# Tuning a minibinder against a prevent-host-death antitoxin

The starting design is an 86-residue minibinder with three helices and a short strand. Its second and third helices lie against helices of the target, a bacterial type II toxin-antitoxin system prevent-host-death family antitoxin, while its strand pairs with a target strand.

Target sequence: MITITANKLKIEGVSGIARAMEASEEVIISVRGRPRYVVMDIETYERLRESEIEAAWMQARREMAEGKARAETADEHMTRVLAELEAEDDV

Starting binder: MSEEEIEGKREAAEEKLRALEAKKGGEVPSGPGVAALNKQVRRAIEKLGKALESEDATPEDIERILKEVDRLADKYAELIEEWEEQ

Co-folded model of the target and the binder:
């Protein structure tokens, strides 16, 4: 994993990222000495997203097959999910 | 991609969003995995909404998000169908 400072990114631009990506699958952009962003190619991003989707889907199916899923109204379900999403965005 | 093609894809995405939200007519299964999948659906819908409003979003950006929405919608539909068959 290679880190590029925000200032170095401003100076070198996309070429600096491309060189770092030749040596690492992931490049970190730091801002004020803290890691803030990760750069990866689109193919890697799409693969990670698909894996995340499949994992959630498989977990839900296991819960249903084990009899652990309970019925709830769509409104109750939505209220809980939206609250969880807001908690994640505030962090 | 032409502006008409982008607008058509945007409309299709919004229709899919409405279809996903119309499940209020019945009960849904609960659980951490179902919630996690639904959260991903909602994040994809949010990304699409932001991209459709953005001057910076390219047609490729929108198409990528649409694929994600379609994939997630299919997976969620599979869960609901399996649950109803129990």
């Amino acid at each position: 994993m290679i880190t590029i400072t925000a200032n170095k990114l401003k100076i070198e631009g996309v070429s600096g990222i491309a060189r770092a990506m030749e040596a690492s699958e992931e490049v970190i952009i730091s801002v004020r000495g803290r890691p803030r962003y990760v750069v990866m190619d689109i193919e890697t991003y799409e693969r990670l997203r698909e894996s995340e989707i499949e994992a959630a889907w498989m977990q839900a199916r296991r819960e249903m097959a084990e009899g652990k899923a309970r019925a709830e109204t769509a409104d109750e379900h939505m209220t809980r999910v939206l609250a969880e999403l807001e908690a994640e965005d505030d962090v | 991609m032409s502006e008409e093609e982008i607008e058509g894809k945007r409309e299709a995405a919004e229709e899919k969003l409405r279809a996903l939200e119309a499940k209020k007519g019945g009960e849904v299964p609960s659980g951490p995995g179902v919630a996690a999948l639904n959260k991903q659906v909602r994040r994809a819908i949010e990304k699409l909404g932001k991209a459709l409003e953005s001057e910076d979003a390219t047609p490729e950006d929108i198409e990528r998000i649409l694929k994600e929405v379609d994939r997630l919608a299919d997976k969620y539909a599979e869960l609901i169908e399996e649950w109803e068959e129990q």

All structures and binding changes here come from computation on predicted interfaces, with nothing measured.

Binder V28 and S30 make backbone hydrogen bonds to target E72 and R70. The binder's second helix touches target E52, A56 and E63 on one side and H77, V81 and L85 on the other. Its third helix covers target I53, W57 and M64. Each mutant is built on and compared with the template, meaning the best design so far.

## The second helix and its surroundings

The G31T and Q40L pair, written G31->T and Q40->L from here on, is predicted to help binding. Binder G31 only grazes target E63, whereas threonine hydrogen-bonds to it and also reaches target A69. Binder Q40 hydrogen-bonds to target R49 and rests on target E52. Leucine gives up that bond, keeps the E52 contact and adds target I53, a natural partner for a nonpolar side chain. Either substitution could be responsible, and both enter the template.

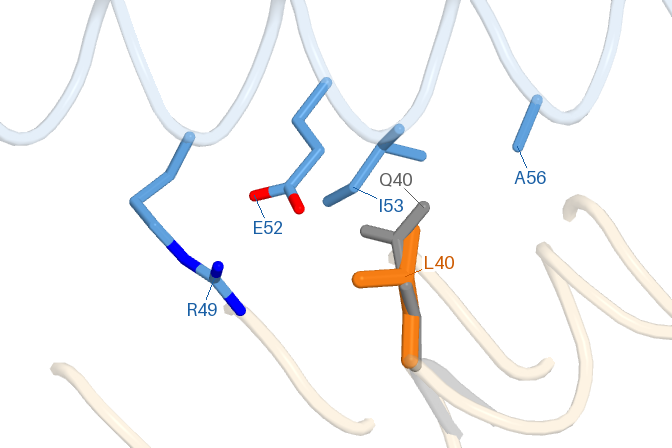
Q40->L beside target R49, E52, I53 and A56, with the old side chain gray, the new one orange and target residues blue. Here and below, any dashes link polar atoms that lie close in one sampled model; the text follows the consensus of the predictions, so the two can differ.

In the computational screen, G33->N with E68->M is predicted to weaken binding. Asparagine retains glycine's backbone bond to target E63, adds a side-chain bond to it and touches target Q59 and A60. Methionine stays against target R49 but cannot replace glutamate's salt bridge. That loss, along with the loss of binder N38's hydrogen bond to target H77, may outweigh the additions. The template stays.

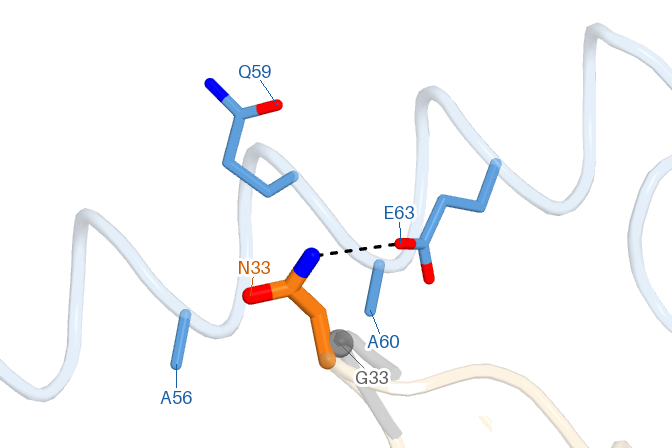
G33->N among target A56, Q59, A60 and E63.

For E27->F with W83->Y, the predicted effect is about nil. Phenylalanine keeps glutamate's contacts with target A71 and E72 and extends to T73. The smaller ring at binder position 83 still meets target M64 but no longer reaches A71. Gain and loss may cancel, and neither substitution is kept.

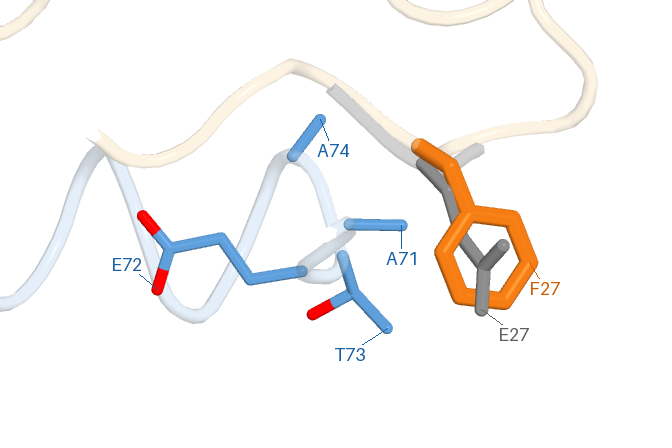
E27->F along target A71, E72, T73 and A74.

The A35->L and L79->H changes together hurt modelled binding and are dropped. Binder A35 hardly reaches the target, while leucine meets target H77, R80, V81 and E84. Histidine keeps the same target neighbors as binder L79 (W57, A60, R61 and M64), but a polar ring may suit that largely nonpolar patch less well. Binder E82 also stops resting against target R61.

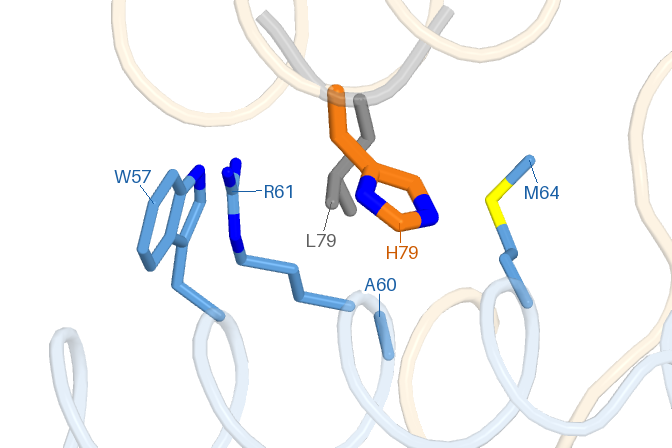
L79->H against target W57, A60, R61 and M64.

Pairing P29->L with A35->L is predicted to weaken binding, so the template stands. Leucine 29 settles against target M64 and A69, which proline only brushes, and leucine 35 again spans target H77, R80, V81 and E84. However, binder E27 loses contact with target E72, and binder R43 loses its salt bridge to target D89 and sits near the like-charged target R49. Proline may help shape the strand, but A35->L is common to both mutants and could also be at fault.

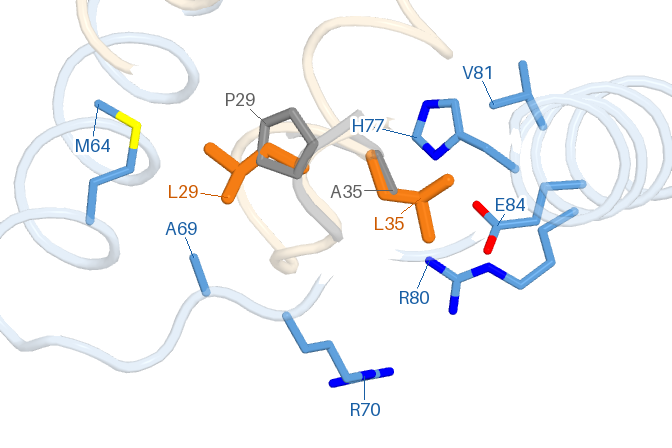
P29->L and A35->L with target M64, A69, R70, H77, R80, V81 and E84.

## Around the target's C-terminal helix

For A35->F with N38->S, the prediction is favorable. Phenylalanine lies across target R80, V81 and E84, where it can plausibly cover the valine and the hydrocarbon stems of the charged residues far better than alanine. Serine preserves asparagine's hydrogen bond to target H77 while withdrawing from V81. Binder R42 now touches that valine, and binder R43 bonds to the backbone of target L85. Both substitutions join the template, with their shares unresolved.

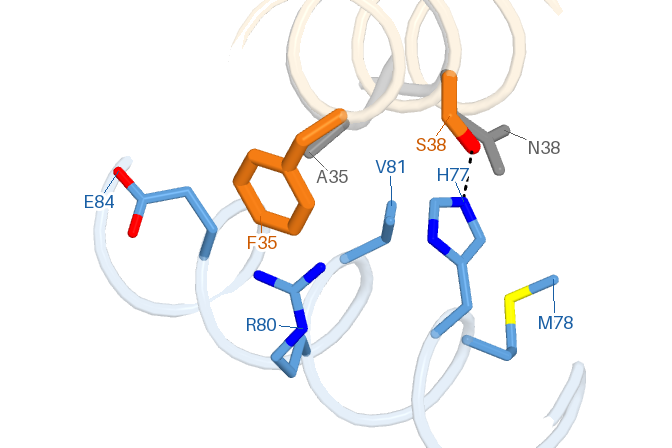
A35->F and N38->S facing target H77, M78, R80, V81 and E84.

The S38->T and W83->M changes hurt predicted binding and are not kept. Threonine holds serine's bond to target H77 and adds contacts with target M78 and V81. Methionine touches target M64 but lacks tryptophan's reach to A71, and binder E78 and L79 lose interactions with target W57. The cost could come from extra bulk at 38 or a less well seated third helix.

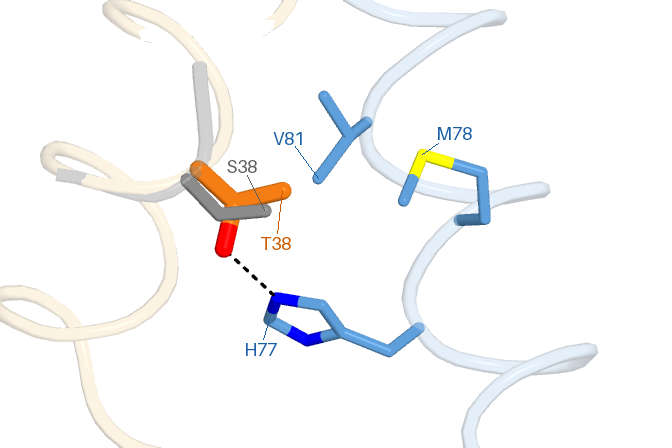
S38->T beside target H77, M78 and V81.

In the screen, E21->Q with F35->D is predicted to leave binding about unchanged. Glutamine makes fuller contact with target A74 than glutamate does. Aspartate trades the ring's packing for a salt bridge to target R80, although target E72 and E84 put like charges nearby. The new interactions may compensate, which suggests that a ring at 35 is not indispensable. The template keeps E21 and F35.

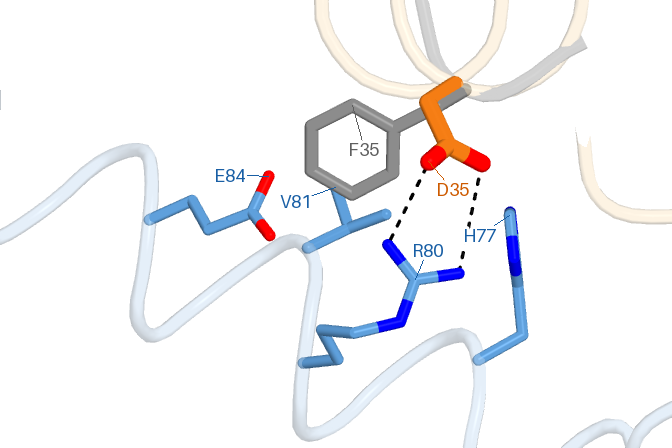
F35->D near target H77, R80, V81 and E84.

V28->A with G33->A computes as unfavorable and is set aside. Alanine 28 maintains the backbone pairing with target E72 but loses valine's contact with target H77. Alanine 33 keeps the backbone bond to target E63 and adds contacts with target Q59 and A60, while binder L37 and L40 slip off target A56 and E52. As with asparagine, a side chain at 33 may crowd a close approach between helices, though neither mutant isolates it.

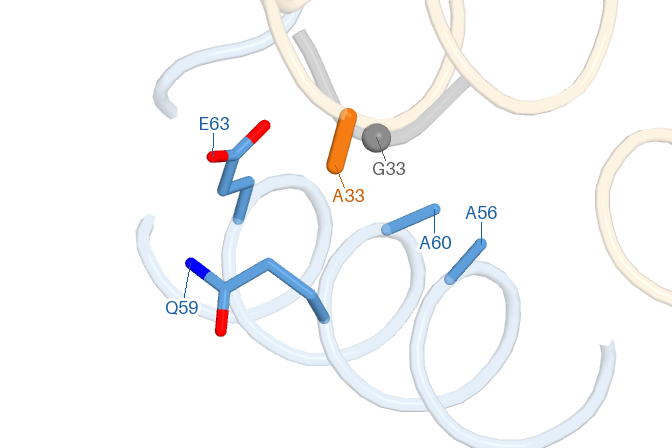
G33->A among target A56, Q59, A60 and E63.

Making the reversions S38->N and L40->Q hurts predicted binding, so the template is unchanged. Asparagine still bonds to target H77 and regains target V81. Glutamine recovers its bond to target R49 but gives up leucine's packing against target E52 and I53. Since binder F35 is still present, at least one of S38 and L40 appears to matter in its own right.

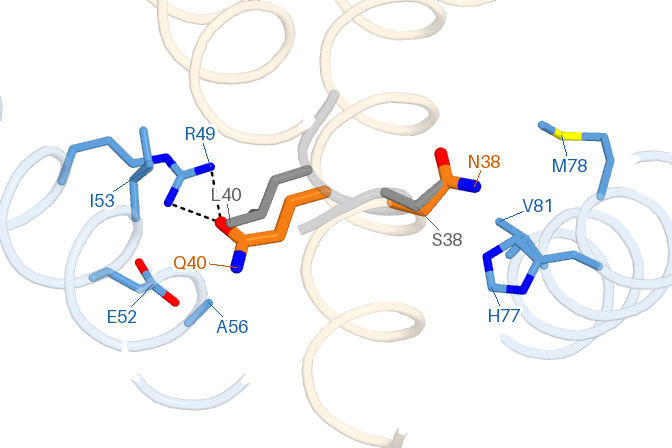
L40->Q and S38->N with target R49, E52, I53, A56, H77, M78 and V81.

## The strand, the loop and the third helix

E27->I with S30->Y is expected to leave binding much the same and is not adopted. Isoleucine adds target T73 to glutamate's contacts. Tyrosine leans on target R70 as well as E72 but loses serine's hydrogen bond to the latter. The backbone bond to target R70 survives, and reliance on backbone pairing may explain why these two positions tolerate such different side chains.

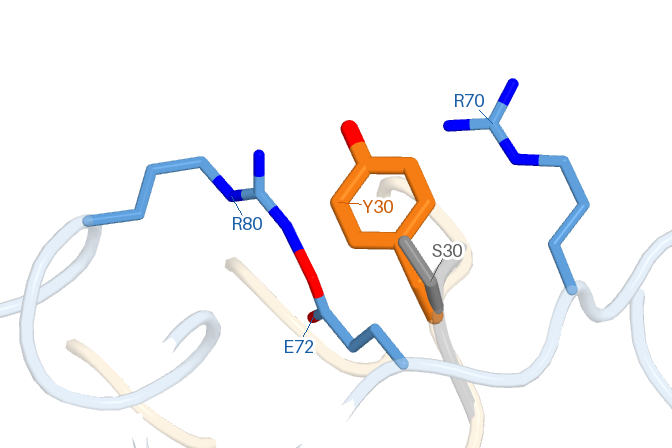
S30->Y near target R70, E72 and R80.

For T31->V with E78->Y, the model shows no real effect, and the template stays. Valine has threonine's shape without its hydroxyl, so it loses the bond to target E63 while keeping the packing and adding target K68. Tyrosine replaces glutamate's hydrogen bond to target W57 with packing, and binder E82 loses its salt bridge to target R61. Added surface contact may balance the lost polar interactions.

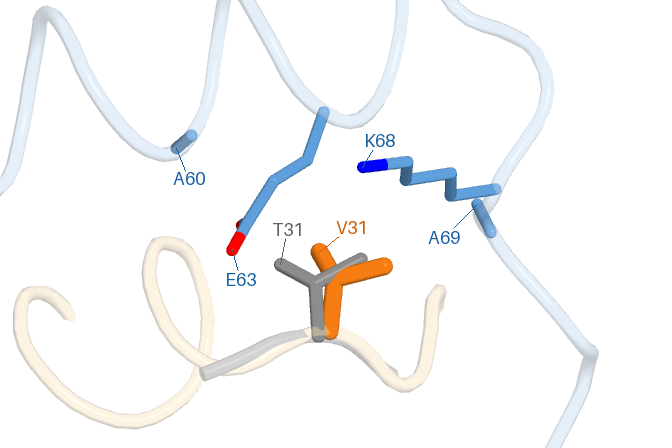
T31->V beside target A60, E63, K68 and A69.

The L40->N and L79->Y changes hurt predicted binding severely and are discarded. Asparagine bonds to target R49 but abandons target E52 and I53. Tyrosine bonds to the backbone of target A60 and touches M64, yet loses leucine's contact with target W57. Binder R43 also loses its bonds to target L85 and D89. Disturbing two nonpolar contacts at once is a plausible reason for so large a drop.

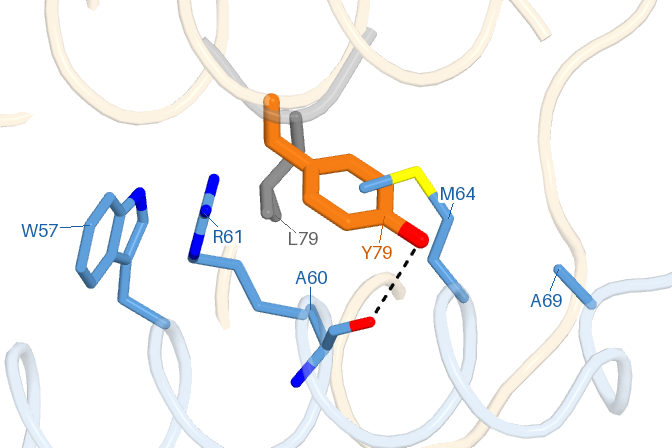
L79->Y among target W57, A60, R61, M64 and A69.

## Along both faces of the second helix

In the screen, F35->S with K39->P is predicted to weaken binding greatly. Serine offers a hydrogen bond to target R80 in place of the ring's broad contact. Proline still touches target V81 and L85 but removes lysine's salt bridges to target E84 and E88. It also lacks the backbone NH that a mid-helix residue needs, so it may distort the helix. Neither is carried forward.

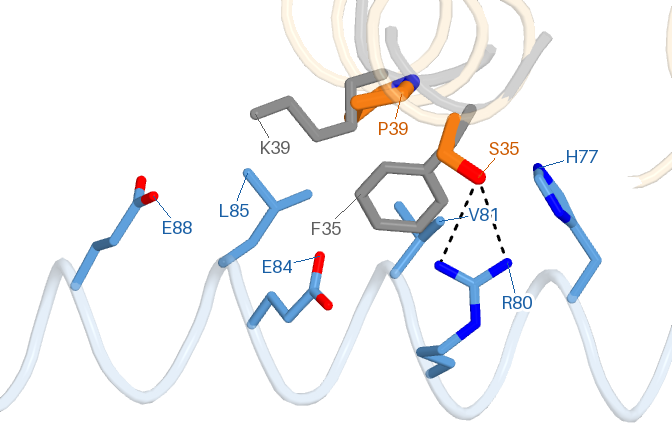
K39->P and F35->S facing target H77, R80, V81, E84, L85 and E88.

For F35->E with K47->W, the prediction is unfavorable, and the template holds. Glutamate exchanges the ring's packing for a salt bridge to target R80, close to the acidic target E72 and E84. Tryptophan removes lysine's like-charge encounter with target R49 but finds no stable partner, and binder K39 no longer packs against target E84. Aspartate at 35 makes similar contacts in a neutral mutant, so the contacts don't clearly explain this result.

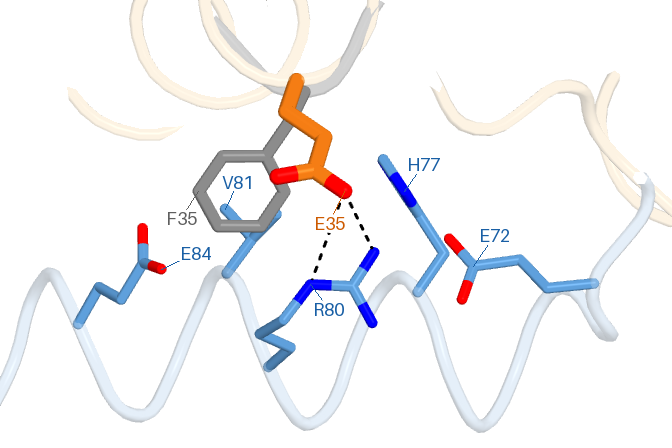
F35->E near target E72, H77, R80, V81 and E84.

The T31->G and L72->A changes are roughly neutral for modelled binding and are not kept. Glycine loses threonine's bond to target E63 and its contact with target A69, while alanine still reaches target I53 as leucine does. Binder T31 therefore looks dispensable here, hinting that L40 supplies more of the first mutant's gain.

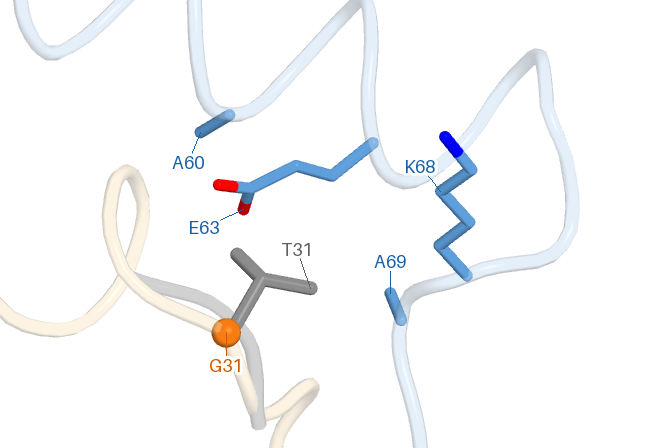
T31->G beside target A60, E63, K68 and A69.

F35->A with L40->Q is predicted to weaken binding, leaving the template as it is. Alanine only skims the target surface around R80 and V81 that phenylalanine covers. Glutamine again swaps packing against target E52 and I53 for a bond to R49. Every mutant that makes binder position 40 polar again fares worse, which supports leucine there, although each carries a second substitution.

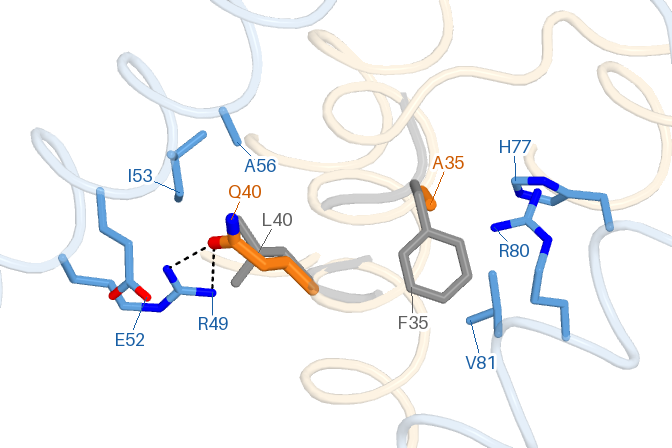
L40->Q and F35->A with target R49, E52, I53, A56, H77, R80 and V81.

V34->F with R42->Q computes as favorable. Binder V34 makes only glancing contacts, whereas phenylalanine rests against target H77, a reasonable partner for an aromatic ring. Glutamine keeps arginine's contact with target V81 and exchanges target M78 for L85. Binder V28 regains target A74, though binder L37 leaves target W57. Better filling around the histidine may explain the gain, but the substitutions are not tested separately. Both are kept.

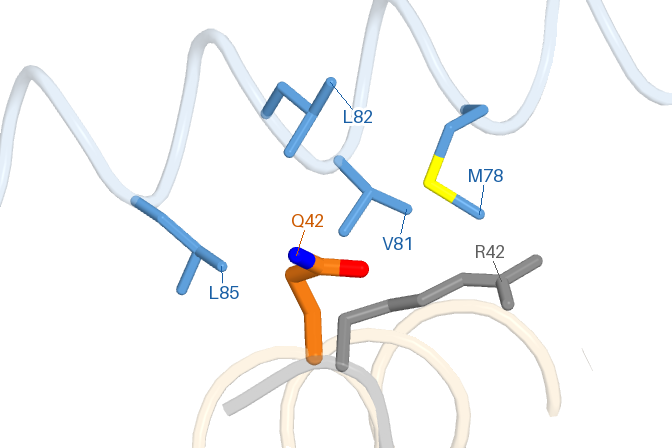
R42->Q beside target M78, V81, L82 and L85.

## The whole interface

That mutant is the best overall, carrying G31->T, V34->F, A35->F, N38->S, Q40->L and R42->Q. Its predicted binding is far better than the starting design's, and its interface is modelled with confidence.

Final binder: MSEEEIEGKREAAEEKLRALEAKKGGEVPSTPGFFALSKLVQRAIEKLGKALESEDATPEDIERILKEVDRLADKYAELIEEWEEQ

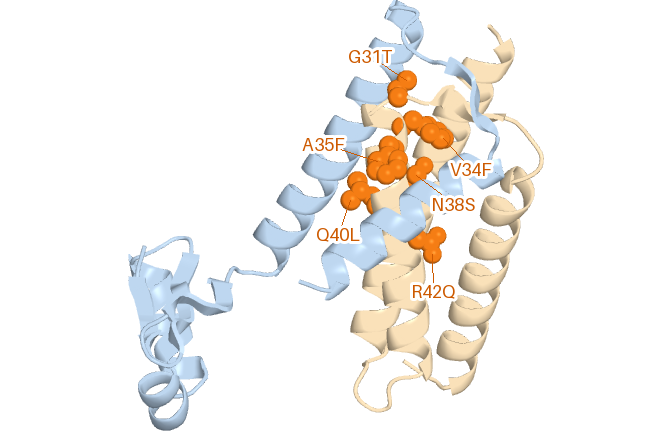
The final complex, with the target pale blue, the binder pale orange and side chains that differ from the start as orange spheres.

The predictions favor a binder that pairs its backbone with target R70 and E72 through positions 30 and 28, then covers the helices on either side. Around target H77 and V81, the preferred binder combination is V28, aromatics at 34 and 35, a small hydrogen-bonding residue at 38 and glutamine at 42, with some latitude at 35. Along target I53, W57 and M64, they favor leucines at binder 40 and 79 and a large aromatic at 83. Basic residues at binder 39 and 43 complement target E84, E88 and D89, while binder positions 27, 30, 31, 72 and 78 appear more forgiving.

With the caution that every substitution is tested in a pair, the predictions argue against polar replacements for binder L40 or L79, adding a side chain at G33, leucine at 35, and proline in the middle of the second helix.